# Nanobody swaps against ribonuclease VapC

The target was VapC, a bacterial ribonuclease from a family of toxins found in toxin–antitoxin systems.

Target sequence: MFLLDSDTVIFALKGNPAVRANLKVHLEAPIKVSVVTCMELYYGAYKSQKVNSNLAKIRTLEESLEVIPLGPEISGVFGKLKAQLESSGARLDDFDLAIAACALAYDLTLVTNNTKHFRRVEGLKLANWTKYP

Starting nanobody (VHH): EVQLQESGGGLVQAGGSLRLSCAASGSLIRYYDAGWYRQAPGKQREVVAVISRFGGIKYVDSVKGRFTISRDNAKNTVYLQMNSLKPEDTAVYYCNVQYVLLPDEGEWGKGTLVTVSS

Predicted starting complex, target first:
């Protein structure tokens, strides 16, 4: 099961050929996004030249994919992860930590093109769909 | 490439029922989100009901409680059960399949006419 970050969703919608190939290979797998990804997409839409068009695309996405909220089951995982990274001298910003916590809490593979950044998180499964399968 | 064929349209009196079927070929329906749309004369095509490949269902408010969308992945078919039909439900009904992350790979059926007389 996969959790997509905002860049991966954007690459898919813009027709990136490697992301498309990975989507086709993984058609039978559940594909999810976090509410954090949705927040980033809405921010991008409101900054864009095509606000209403981009808002409509995001609403369609939210109707079609499971959106993982930042519920109580994420809170404990987030707190533990942040404390562990700080004690080891590593850090991620809070949005990246929240996305990583979602993936860990539900045992999802985080799909991102920023895998070097997320490798700091112990036990996090990572994939990069901008590389062909 | 997926191909879609609708059936089950026709003429029915108000208060009656119809069941629309959308048979898919060339690919498996389970890979797609599916939906029913309708277009009345002189109007834009509007969503009626959608069912995600993972089972999530949504309806437009005007059909809630009267219409039921379902899918049978073993028969490669999507259904629309239409009860308590009204003259304003008169339209050509279209089946659509889409994968939201591959928006240019969706397909439409040719449509089936539903006419509801008063």
């Amino acid at each position: 099961m996969f959790l997509l970050d905002s860049d991966t969703v954007i690459f898919a919608l813009k027709g990136n050929p490697a992301v498309r190939a990975n989507l086709k290979v993984h058609l039978e797998a559940p594909i999810k996004v976090s509410v954090v990804t949705c927040m980033e997409l809405y921010y991008g839409a409101y900054k864009s030249q095509k606000v209403n068009s981009n808002l409509a695309k995001i609403r369609t996405l939210e109707e079609s994919l499971e959106v993982i909220p930042l519920g109580p089951e994420i809170s404990g995982v987030f707190g533990k992860l942040k404390a562990q990274l700080e004690s080891s001298g590593a850090r991620l910003d809070d949005f990246d930590l929240a996305i990583a916590a979602c993936a860990l809490a539900y045992d999802l593979t985080l799909v991102t093109n920023n895998t070097k950044h997320f490798r700091r998180v112990e036990g996090l499964k990572l994939a990069n769909w901008t590389k062909y399968p | 490439e997926v191909q879609l064929q609708e059936s089950g349209g026709g003429l029915v009196q108000a208060g009656g029922s119809l069941r629309l079927s959308c048979a898919a070929s060339g690919s498996l329906i389970r890979y797609y989100d599916a939906g029913w749309y309708r277009q009345a004369p002189g109007k834009q095509r509007e969503v009626v009901a959608v069912i995600s490949r993972f089972g999530g269902i949504k309806y437009v408010d005007s059909v809630k409680g009267r219409f039921t969308i379902s899918r049978d992945n073993a028969k490669n078919t999507v259904y629309l059960q239409m009860n308590s039909l009204k003259p304003e439900d008169t339209a050509v009904y279209y089946c659509n399949v889409q994968y939201v992350l591959l928006p240019d790979e969706g397909e439409w059926g040719k449509g089936t006419l539903v006419t509801v007389s008063s």

The site on VapC included hydrophobic residues such as Ala12, Leu23, Leu27, Leu61 and Leu65, along with basic Arg20 and Lys24, acidic Glu28 and Glu63, and polar Ser64.

All structures and binding changes described here were computational predictions, not experimental observations. Each design was made from the best one so far, called the parent, and compared with it. Swaps were always in the nanobody, and numbering is sequential along each chain.

## 1. Arg30→Lys, Ser52→Thr, Tyr99→Leu, Leu102→Glu

Arg30 in CDR1 formed a salt bridge with VapC Glu28, and Ser52 in CDR2 grazed Ser64. In CDR3, Tyr99 lay against VapC Leu23 and Leu27, and Leu102 against Arg20, Leu23 and Lys24.

The design ranked worse. It could not be placed reliably on the target, so no particular swap could be blamed.

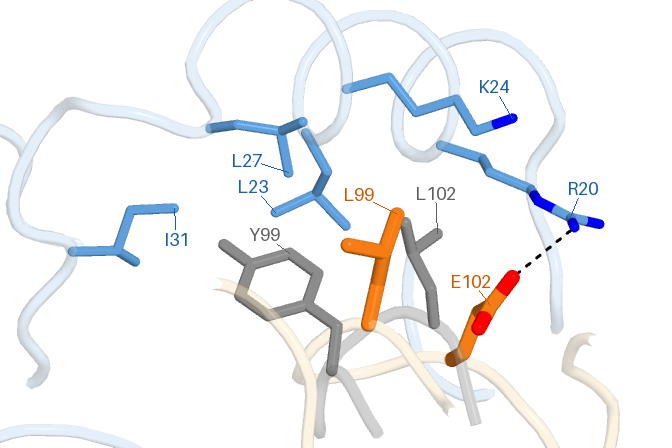
Tyr99→Leu and Leu102→Glu, with old side chains in gray, new ones in orange, and VapC residues including Arg20, Leu23 and Leu27 in blue. These views use one predicted model apiece and draw its polar contacts as dashes; the text counts only contacts that most of the models share.

## 2. Asp33→Ile, Leu101→Val

Asp33 in CDR1 hydrogen-bonded to VapC Ser64, while Leu101 in CDR3 nestled against Ala12, Leu23 and Leu65.

Predicted binding was weaker, and the new geometry was uncertain. Isoleucine cannot make that side-chain hydrogen bond and valine has less reach than leucine, so either may have contributed.

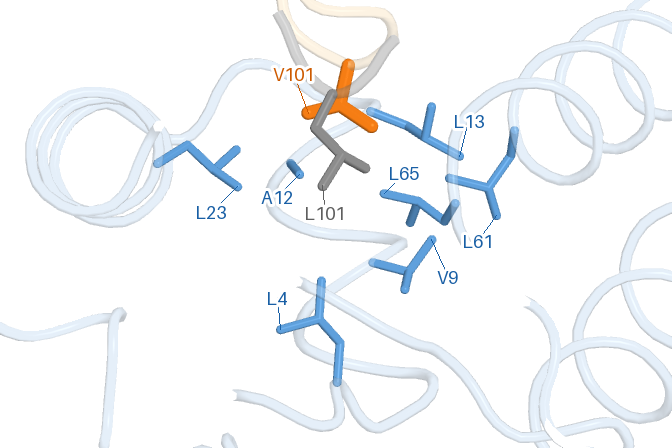
Leu101→Val among VapC Ala12, Leu23, Leu61 and Leu65.

## 3. Leu101→Trp, Leu102→Thr

Both CDR3 leucines touched VapC Leu23, with Leu101 also reaching Ala12 and Leu65.

This pair underperformed badly in silico and gave no dependable structure. Tryptophan may have crowded the hydrophobic patch, or threonine may have covered too little of it.

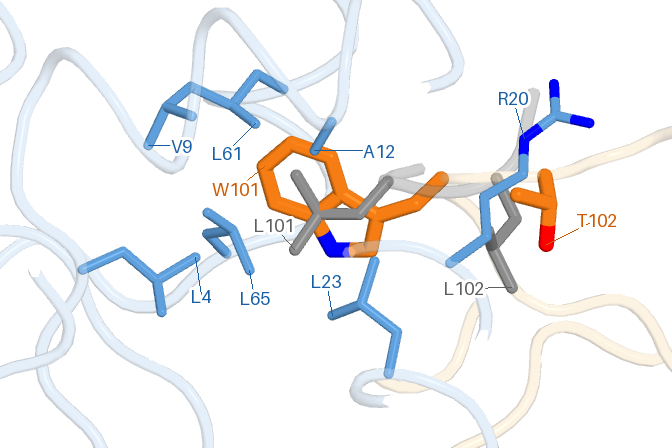
Leu101→Trp and Leu102→Thr beside VapC Ala12, Arg20, Leu23 and Leu65.

## 4. Tyr99→Phe, Leu101→Met, Leu102→Phe, Asp104→Gly

The first three of these CDR3 residues gathered around VapC Leu23, and Asp104 paired with VapC Arg20.

Predicted binding was reduced, with the new contacts unresolved. Glycine cannot form a salt bridge, though the altered hydrophobic shapes could also have mattered.

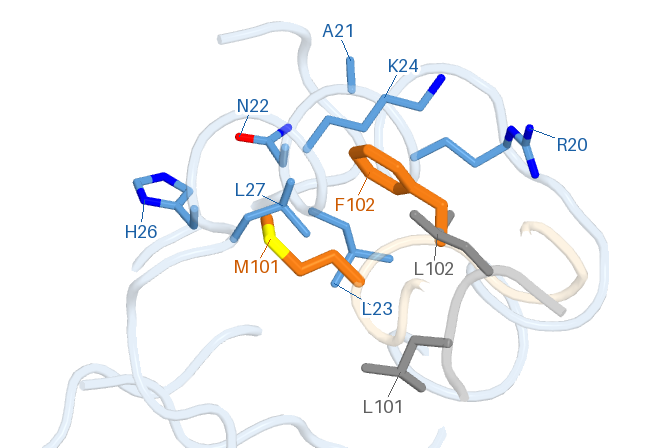
Leu101→Met and Leu102→Phe, overlaid on the parent's pose, near VapC Arg20, Leu23 and Leu27.

## 5. Arg53→Gln

Arg53 in CDR2 donated a hydrogen bond to the backbone of VapC Leu27.

The design ranked better and became the parent. Gln53 bonded to the backbone of VapC Ser64 instead. New hydrogen bonds also joined nanobody Ser27 to VapC Glu28, and nanobody Tyr31 and Ser52 to the target backbone at Glu28 and Glu63, respectively. Losses included the Arg30 salt bridge and the contact of Phe54 with VapC Pro30. The shorter, neutral side chain probably let the loops settle differently.

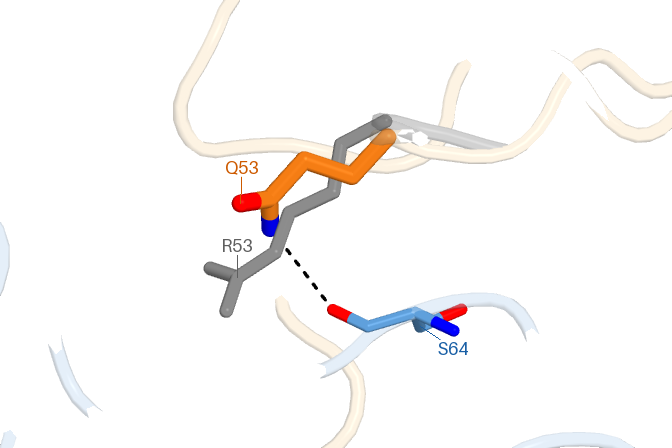
Arg53→Gln beside VapC Ser64, with the old nanobody overlaid on the new pose.

## 6. Gln53→Tyr, Phe54→Lys

Gln53 held the backbone of VapC Ser64, and neighboring Phe54 now rested along Ser64, Leu65 and Glu66.

The swaps were predicted to be highly damaging. No clear binding mode emerged, but losing the amide or putting a charge in place of the ring were plausible causes.

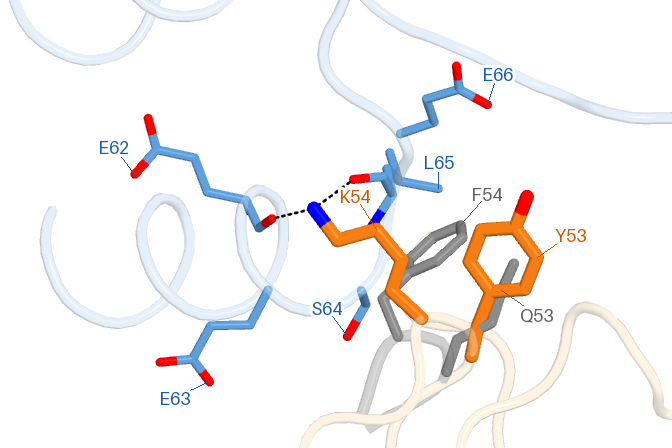
Gln53→Tyr and Phe54→Lys along VapC Glu62 to Glu66.

## 7. Lys58→Tyr, Pro103→Val

Lys58 in CDR2 made a salt bridge with VapC Glu63, while Pro103 in CDR3 only brushed Arg20.

Predicted binding was much weaker, and the placement was unreliable. The cost may have come from removing the charge pair or from loosening a loop that proline had constrained.

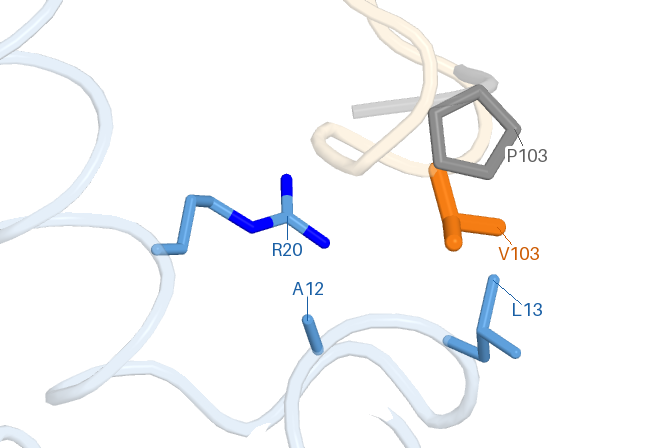
Pro103→Val near VapC Ala12, Leu13 and Arg20.

## 8. Gln53→His

This swap changed only Gln53, the hydrogen-bond partner of the VapC Ser64 backbone.

The design ranked far worse, without a trustworthy model of the complex. Histidine can form hydrogen bonds, but its rigid ring perhaps fitted poorly where the flexible amide had sat.

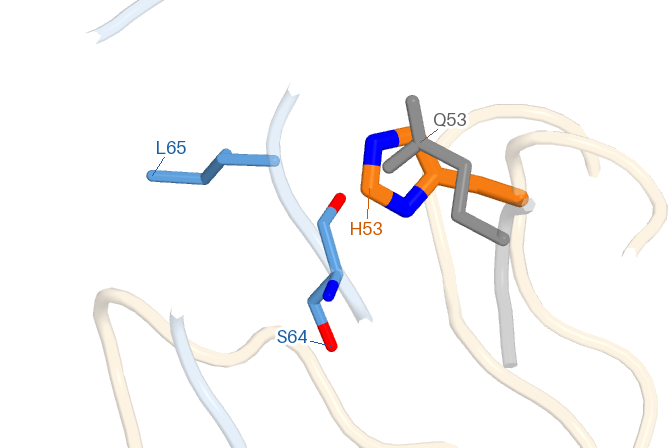
Gln53→His next to VapC Ser64 and Leu65.

## 9. Tyr31→Asp, Tyr32→Asp, Gln53→Glu, Leu101→Phe

In CDR1, Tyr31 contacted VapC Leu27 and Glu28, and Tyr32 skimmed Leu27. Gln53 bonded to VapC Ser64, while Leu101 sat among Ala12, Leu13, Leu23, Leu61 and Leu65.

Predicted binding was sharply reduced, and the new contacts could not be assigned. The added carboxylates may have been repelled by VapC Glu28 and Glu63, or phenylalanine may have been too bulky.

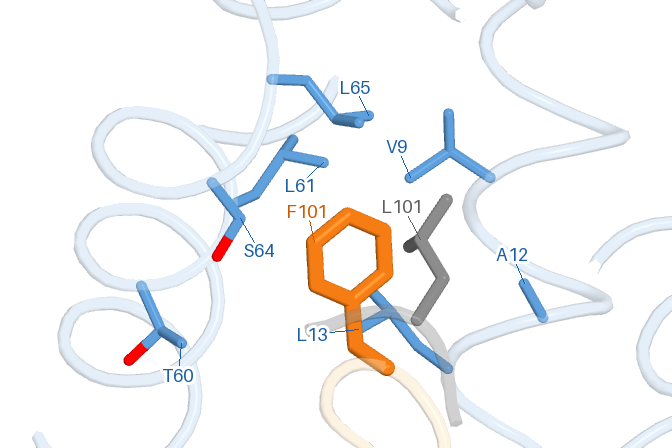
Leu101→Phe among VapC Ala12, Leu13, Leu61 and Leu65.

## 10. Tyr31→Val, Phe54→Leu, Tyr99→Asn, Leu102→His

Both tyrosines leaned on VapC Leu27. Phe54 covered VapC Ser64 to Glu66, and Leu102 met Arg20 and Leu23.

The combination fell far below the parent in the ranking. Losing so much nonpolar surface was a possible reason, but the structure was uncertain and the individual effects were inseparable.

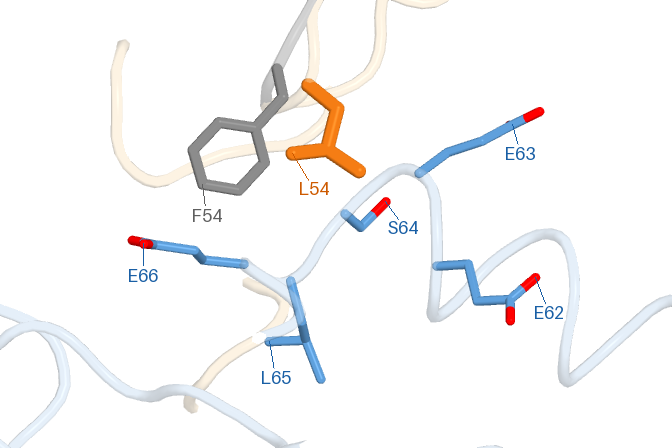
Phe54→Leu, overlaid on the parent's pose, along VapC Glu62 to Glu66.

## 11. Gln53→Lys, Phe54→Tyr, Tyr99→Pro, Gly106→Asn

Gln53 and Phe54 both engaged VapC Ser64, and Tyr99 touched Leu27. Gly106 in CDR3 had no consistent partner.

Predicted binding was far weaker, with no settled orientation. Proline might have distorted CDR3, and lysine brought back the positive charge removed in design 5.

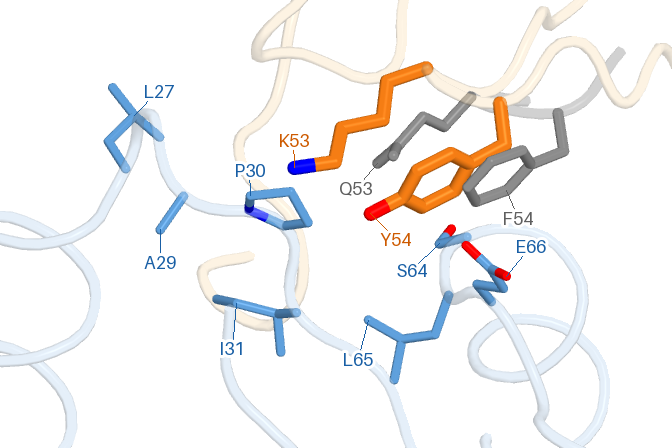
Gln53→Lys and Phe54→Tyr near VapC Leu27, Pro30, Ser64 and Glu66.

## 12. Tyr99→Leu, Leu101→Ile

Tyr99 lay against VapC Leu27, and Leu101 occupied the leucine-rich patch around Ala12.

The design underperformed severely in silico and could not be positioned with confidence. Isoleucine branches closer to the backbone than leucine and may have fitted poorly, although Tyr99→Leu, also present in design 1, could have been responsible.

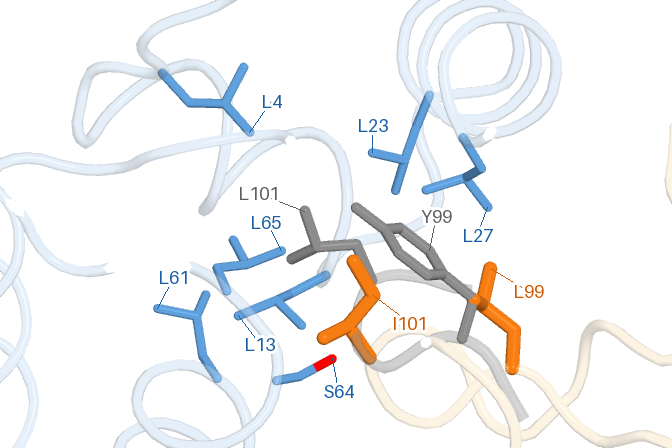
Tyr99→Leu and Leu101→Ile facing VapC Leu23, Leu27, Leu61 and Leu65.

## 13. Gly56→Val, Leu102→Met

Gly56 in CDR2 made no lasting contact, while Leu102 touched VapC Arg20 and Leu23.

Predicted binding was improved, and both swaps were carried forward. Val56 reached VapC Glu63, Met102 added Lys24, and Asp104 regained its salt bridge with Arg20. Hydrogen bonds from nanobody Ser27, Tyr31 and Gln53 were lost. The added packing and charge pair apparently outweighed them, though neither swap was tested alone.

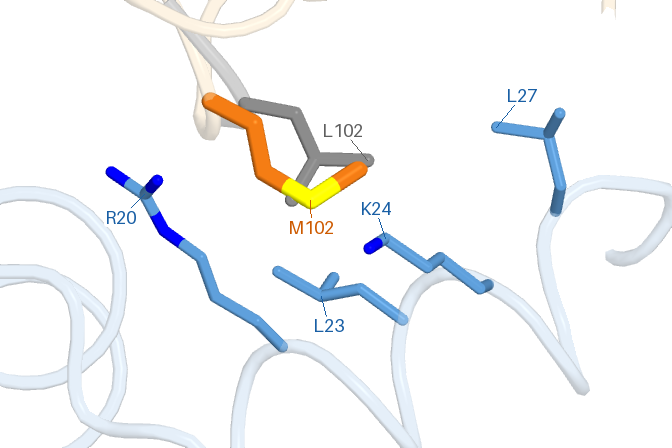
Leu102→Met beside VapC Arg20, Leu23 and Lys24.

## 14. Phe54→Leu

The ring of Phe54 lay across VapC Ser64, Leu65 and Glu66.

Predicted binding was much stronger, making this the new parent. Leu54 contacted VapC Glu63, Ser64 and Leu65, and Gln53 settled against Ser64. The smaller side chain may have let CDR2 fit the end of the helix more closely. The same swap had appeared in design 10, on an earlier parent, where its companions probably masked any benefit.

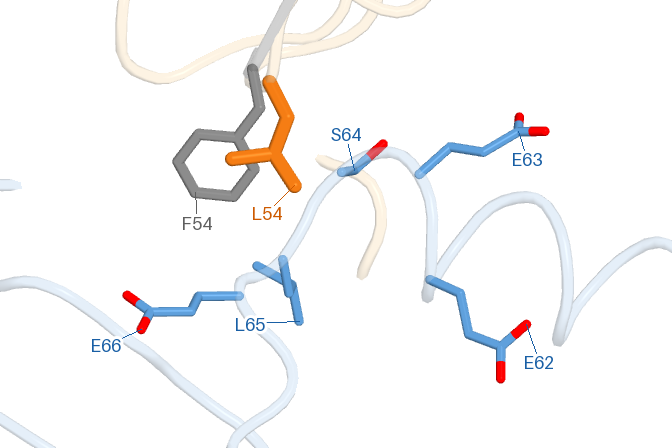
Phe54→Leu along VapC Glu62 to Glu66.

## 15. Val100→Asn

Val100 in CDR3 was tucked against VapC Thr60, Leu61, Ser64 and Leu65.

The swap was predicted to be very damaging. Asn100 kept only Ser64 and Leu65, although Leu101 picked up VapC Leu61. A polar amide probably paid a price for shedding water in this largely nonpolar spot.

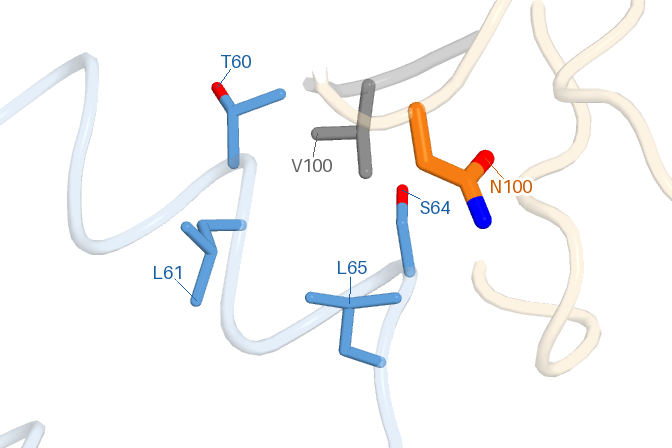
Val100→Asn against VapC Thr60, Leu61, Ser64 and Leu65.

## 16. Tyr31→Phe, Gln98→Lys, Tyr99→His, Gly106→Pro

Tyr31 touched VapC Leu27 and Glu28, and Tyr99 touched Leu27. Gln98 and Gly106 in CDR3 had no stable partners on the target.

This design outperformed the parent in silico and replaced it. Phe31 spread along VapC Leu27 to Pro30, and His99 met Leu23 as well as Leu27. Nanobody Ser27 and the backbone of Leu28 gained hydrogen bonds to VapC Glu28. A closer CDR1 fit was a plausible explanation, but Lys98 and Pro106, still without regular contacts, could have helped indirectly.

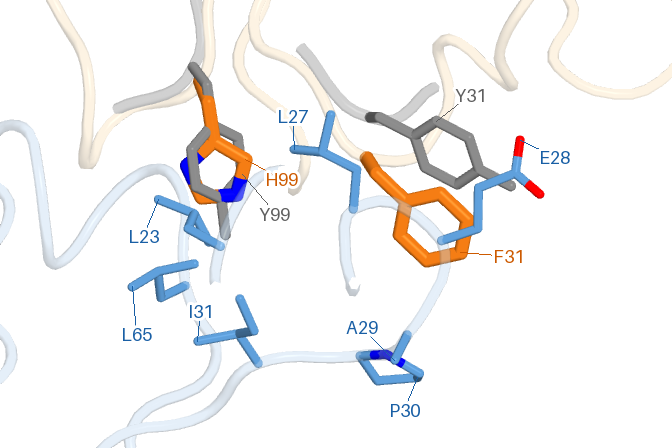
Tyr31→Phe and Tyr99→His near VapC Leu23 and Leu27 to Pro30.

## 17. Leu28→His

Nanobody Leu28 in CDR1 rested against VapC Glu28 and hydrogen-bonded to it through its own backbone.

Predicted binding was essentially unchanged, so the parent stayed. His28 preserved both interactions and added another hydrogen bond to Glu28, which perhaps did little more than replace one with water.

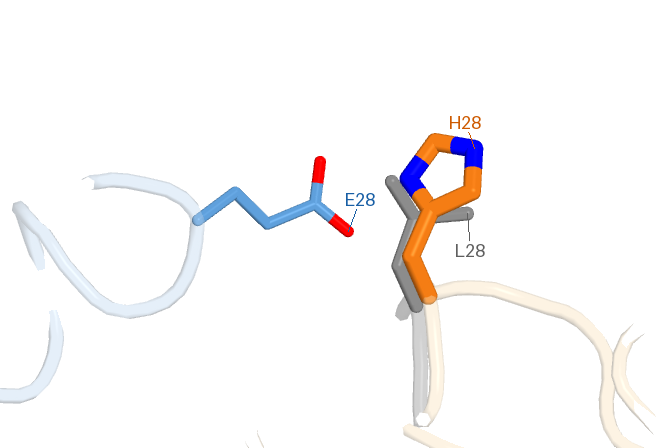
Leu28→His beside VapC Glu28.

## 18. Ser27→Arg, Leu28→Lys, Asp33→Ser, Gln53→Tyr

Nanobody Ser27 and Leu28 both hydrogen-bonded to VapC Glu28. Asp33 bonded to VapC Ser64, which Gln53 also touched.

The design ranked worse. Arg27 and Lys28 contacted VapC Glu28 without forming salt bridges, and the hydrogen bond from position 27 disappeared. Ser33 kept the bond to VapC Ser64, while Tyr53 made only glancing contact with Ser64 and Glu66. The lost bond or looser CDR2 packing may explain the decline.

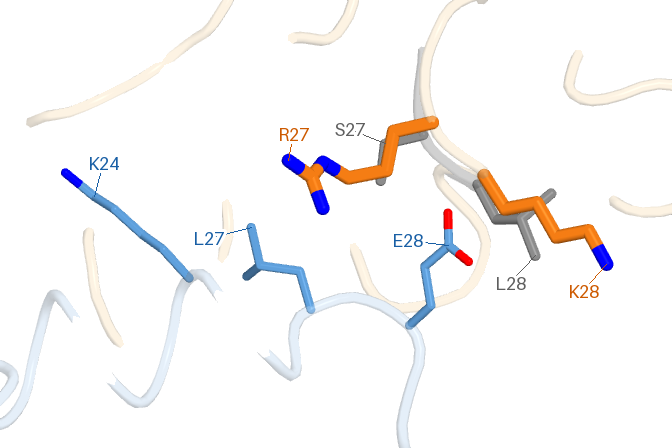
Ser27→Arg and Leu28→Lys near VapC Lys24, Leu27 and Glu28.

## The final design and what VapC favored

Design 16 was the best overall and ranked far better than the start, with a confidently predicted interface. It carried Tyr31→Phe, Arg53→Gln, Phe54→Leu, Gly56→Val, Gln98→Lys, Tyr99→His, Leu102→Met and Gly106→Pro.

Final sequence: EVQLQESGGGLVQAGGSLRLSCAASGSLIRFYDAGWYRQAPGKQREVVAVISQLGVIKYVDSVKGRFTISRDNAKNTVYLQMNSLKPEDTAVYYCNVKHVLMPDEPEWGKGTLVTVSS

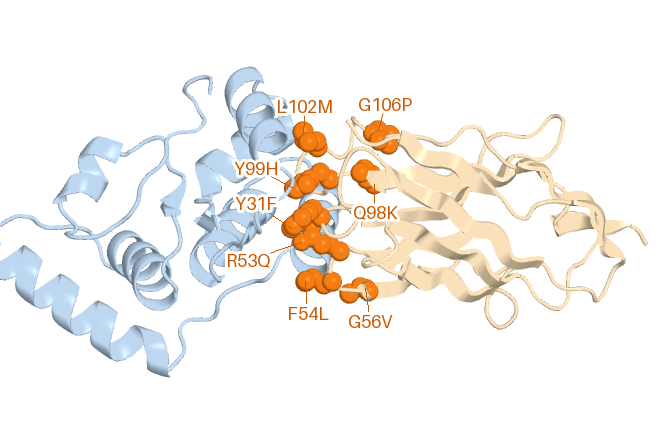
The final complex, with VapC in pale blue, the nanobody in pale orange, and side chains that differ from the start as orange spheres.

The predictions favored an aliphatic core in CDR3. Val100 and Leu101 covered the hydrophobic patch around VapC Leu61 and Leu65, and Met102 lay along Arg20, Leu23 and Lys24. Complementary charges flanked it, with nanobody Asp104 and Glu105 facing the basic residues and Lys58 pairing with VapC Glu63.

In CDR2, single swaps supported neutral glutamine at 53 and leucine at 54 against the target's Ser64 region. Nanobody Asp33 and Ser52 supplied hydrogen bonds nearby, while Ser27, Leu28 and Phe31 held the target loop around Glu28. Phe31, Val56, His99 and Met102 were favored only as parts of combinations.

The clearest choices to avoid were asparagine at 100 and histidine at 53. Every design that replaced Leu101 or removed a salt-bridging charge also had weaker predicted binding, although each carried other swaps. Overall, the predictions favored snug packing by moderately sized side chains, while an extra hydrogen bond to VapC Glu28 brought no clear gain.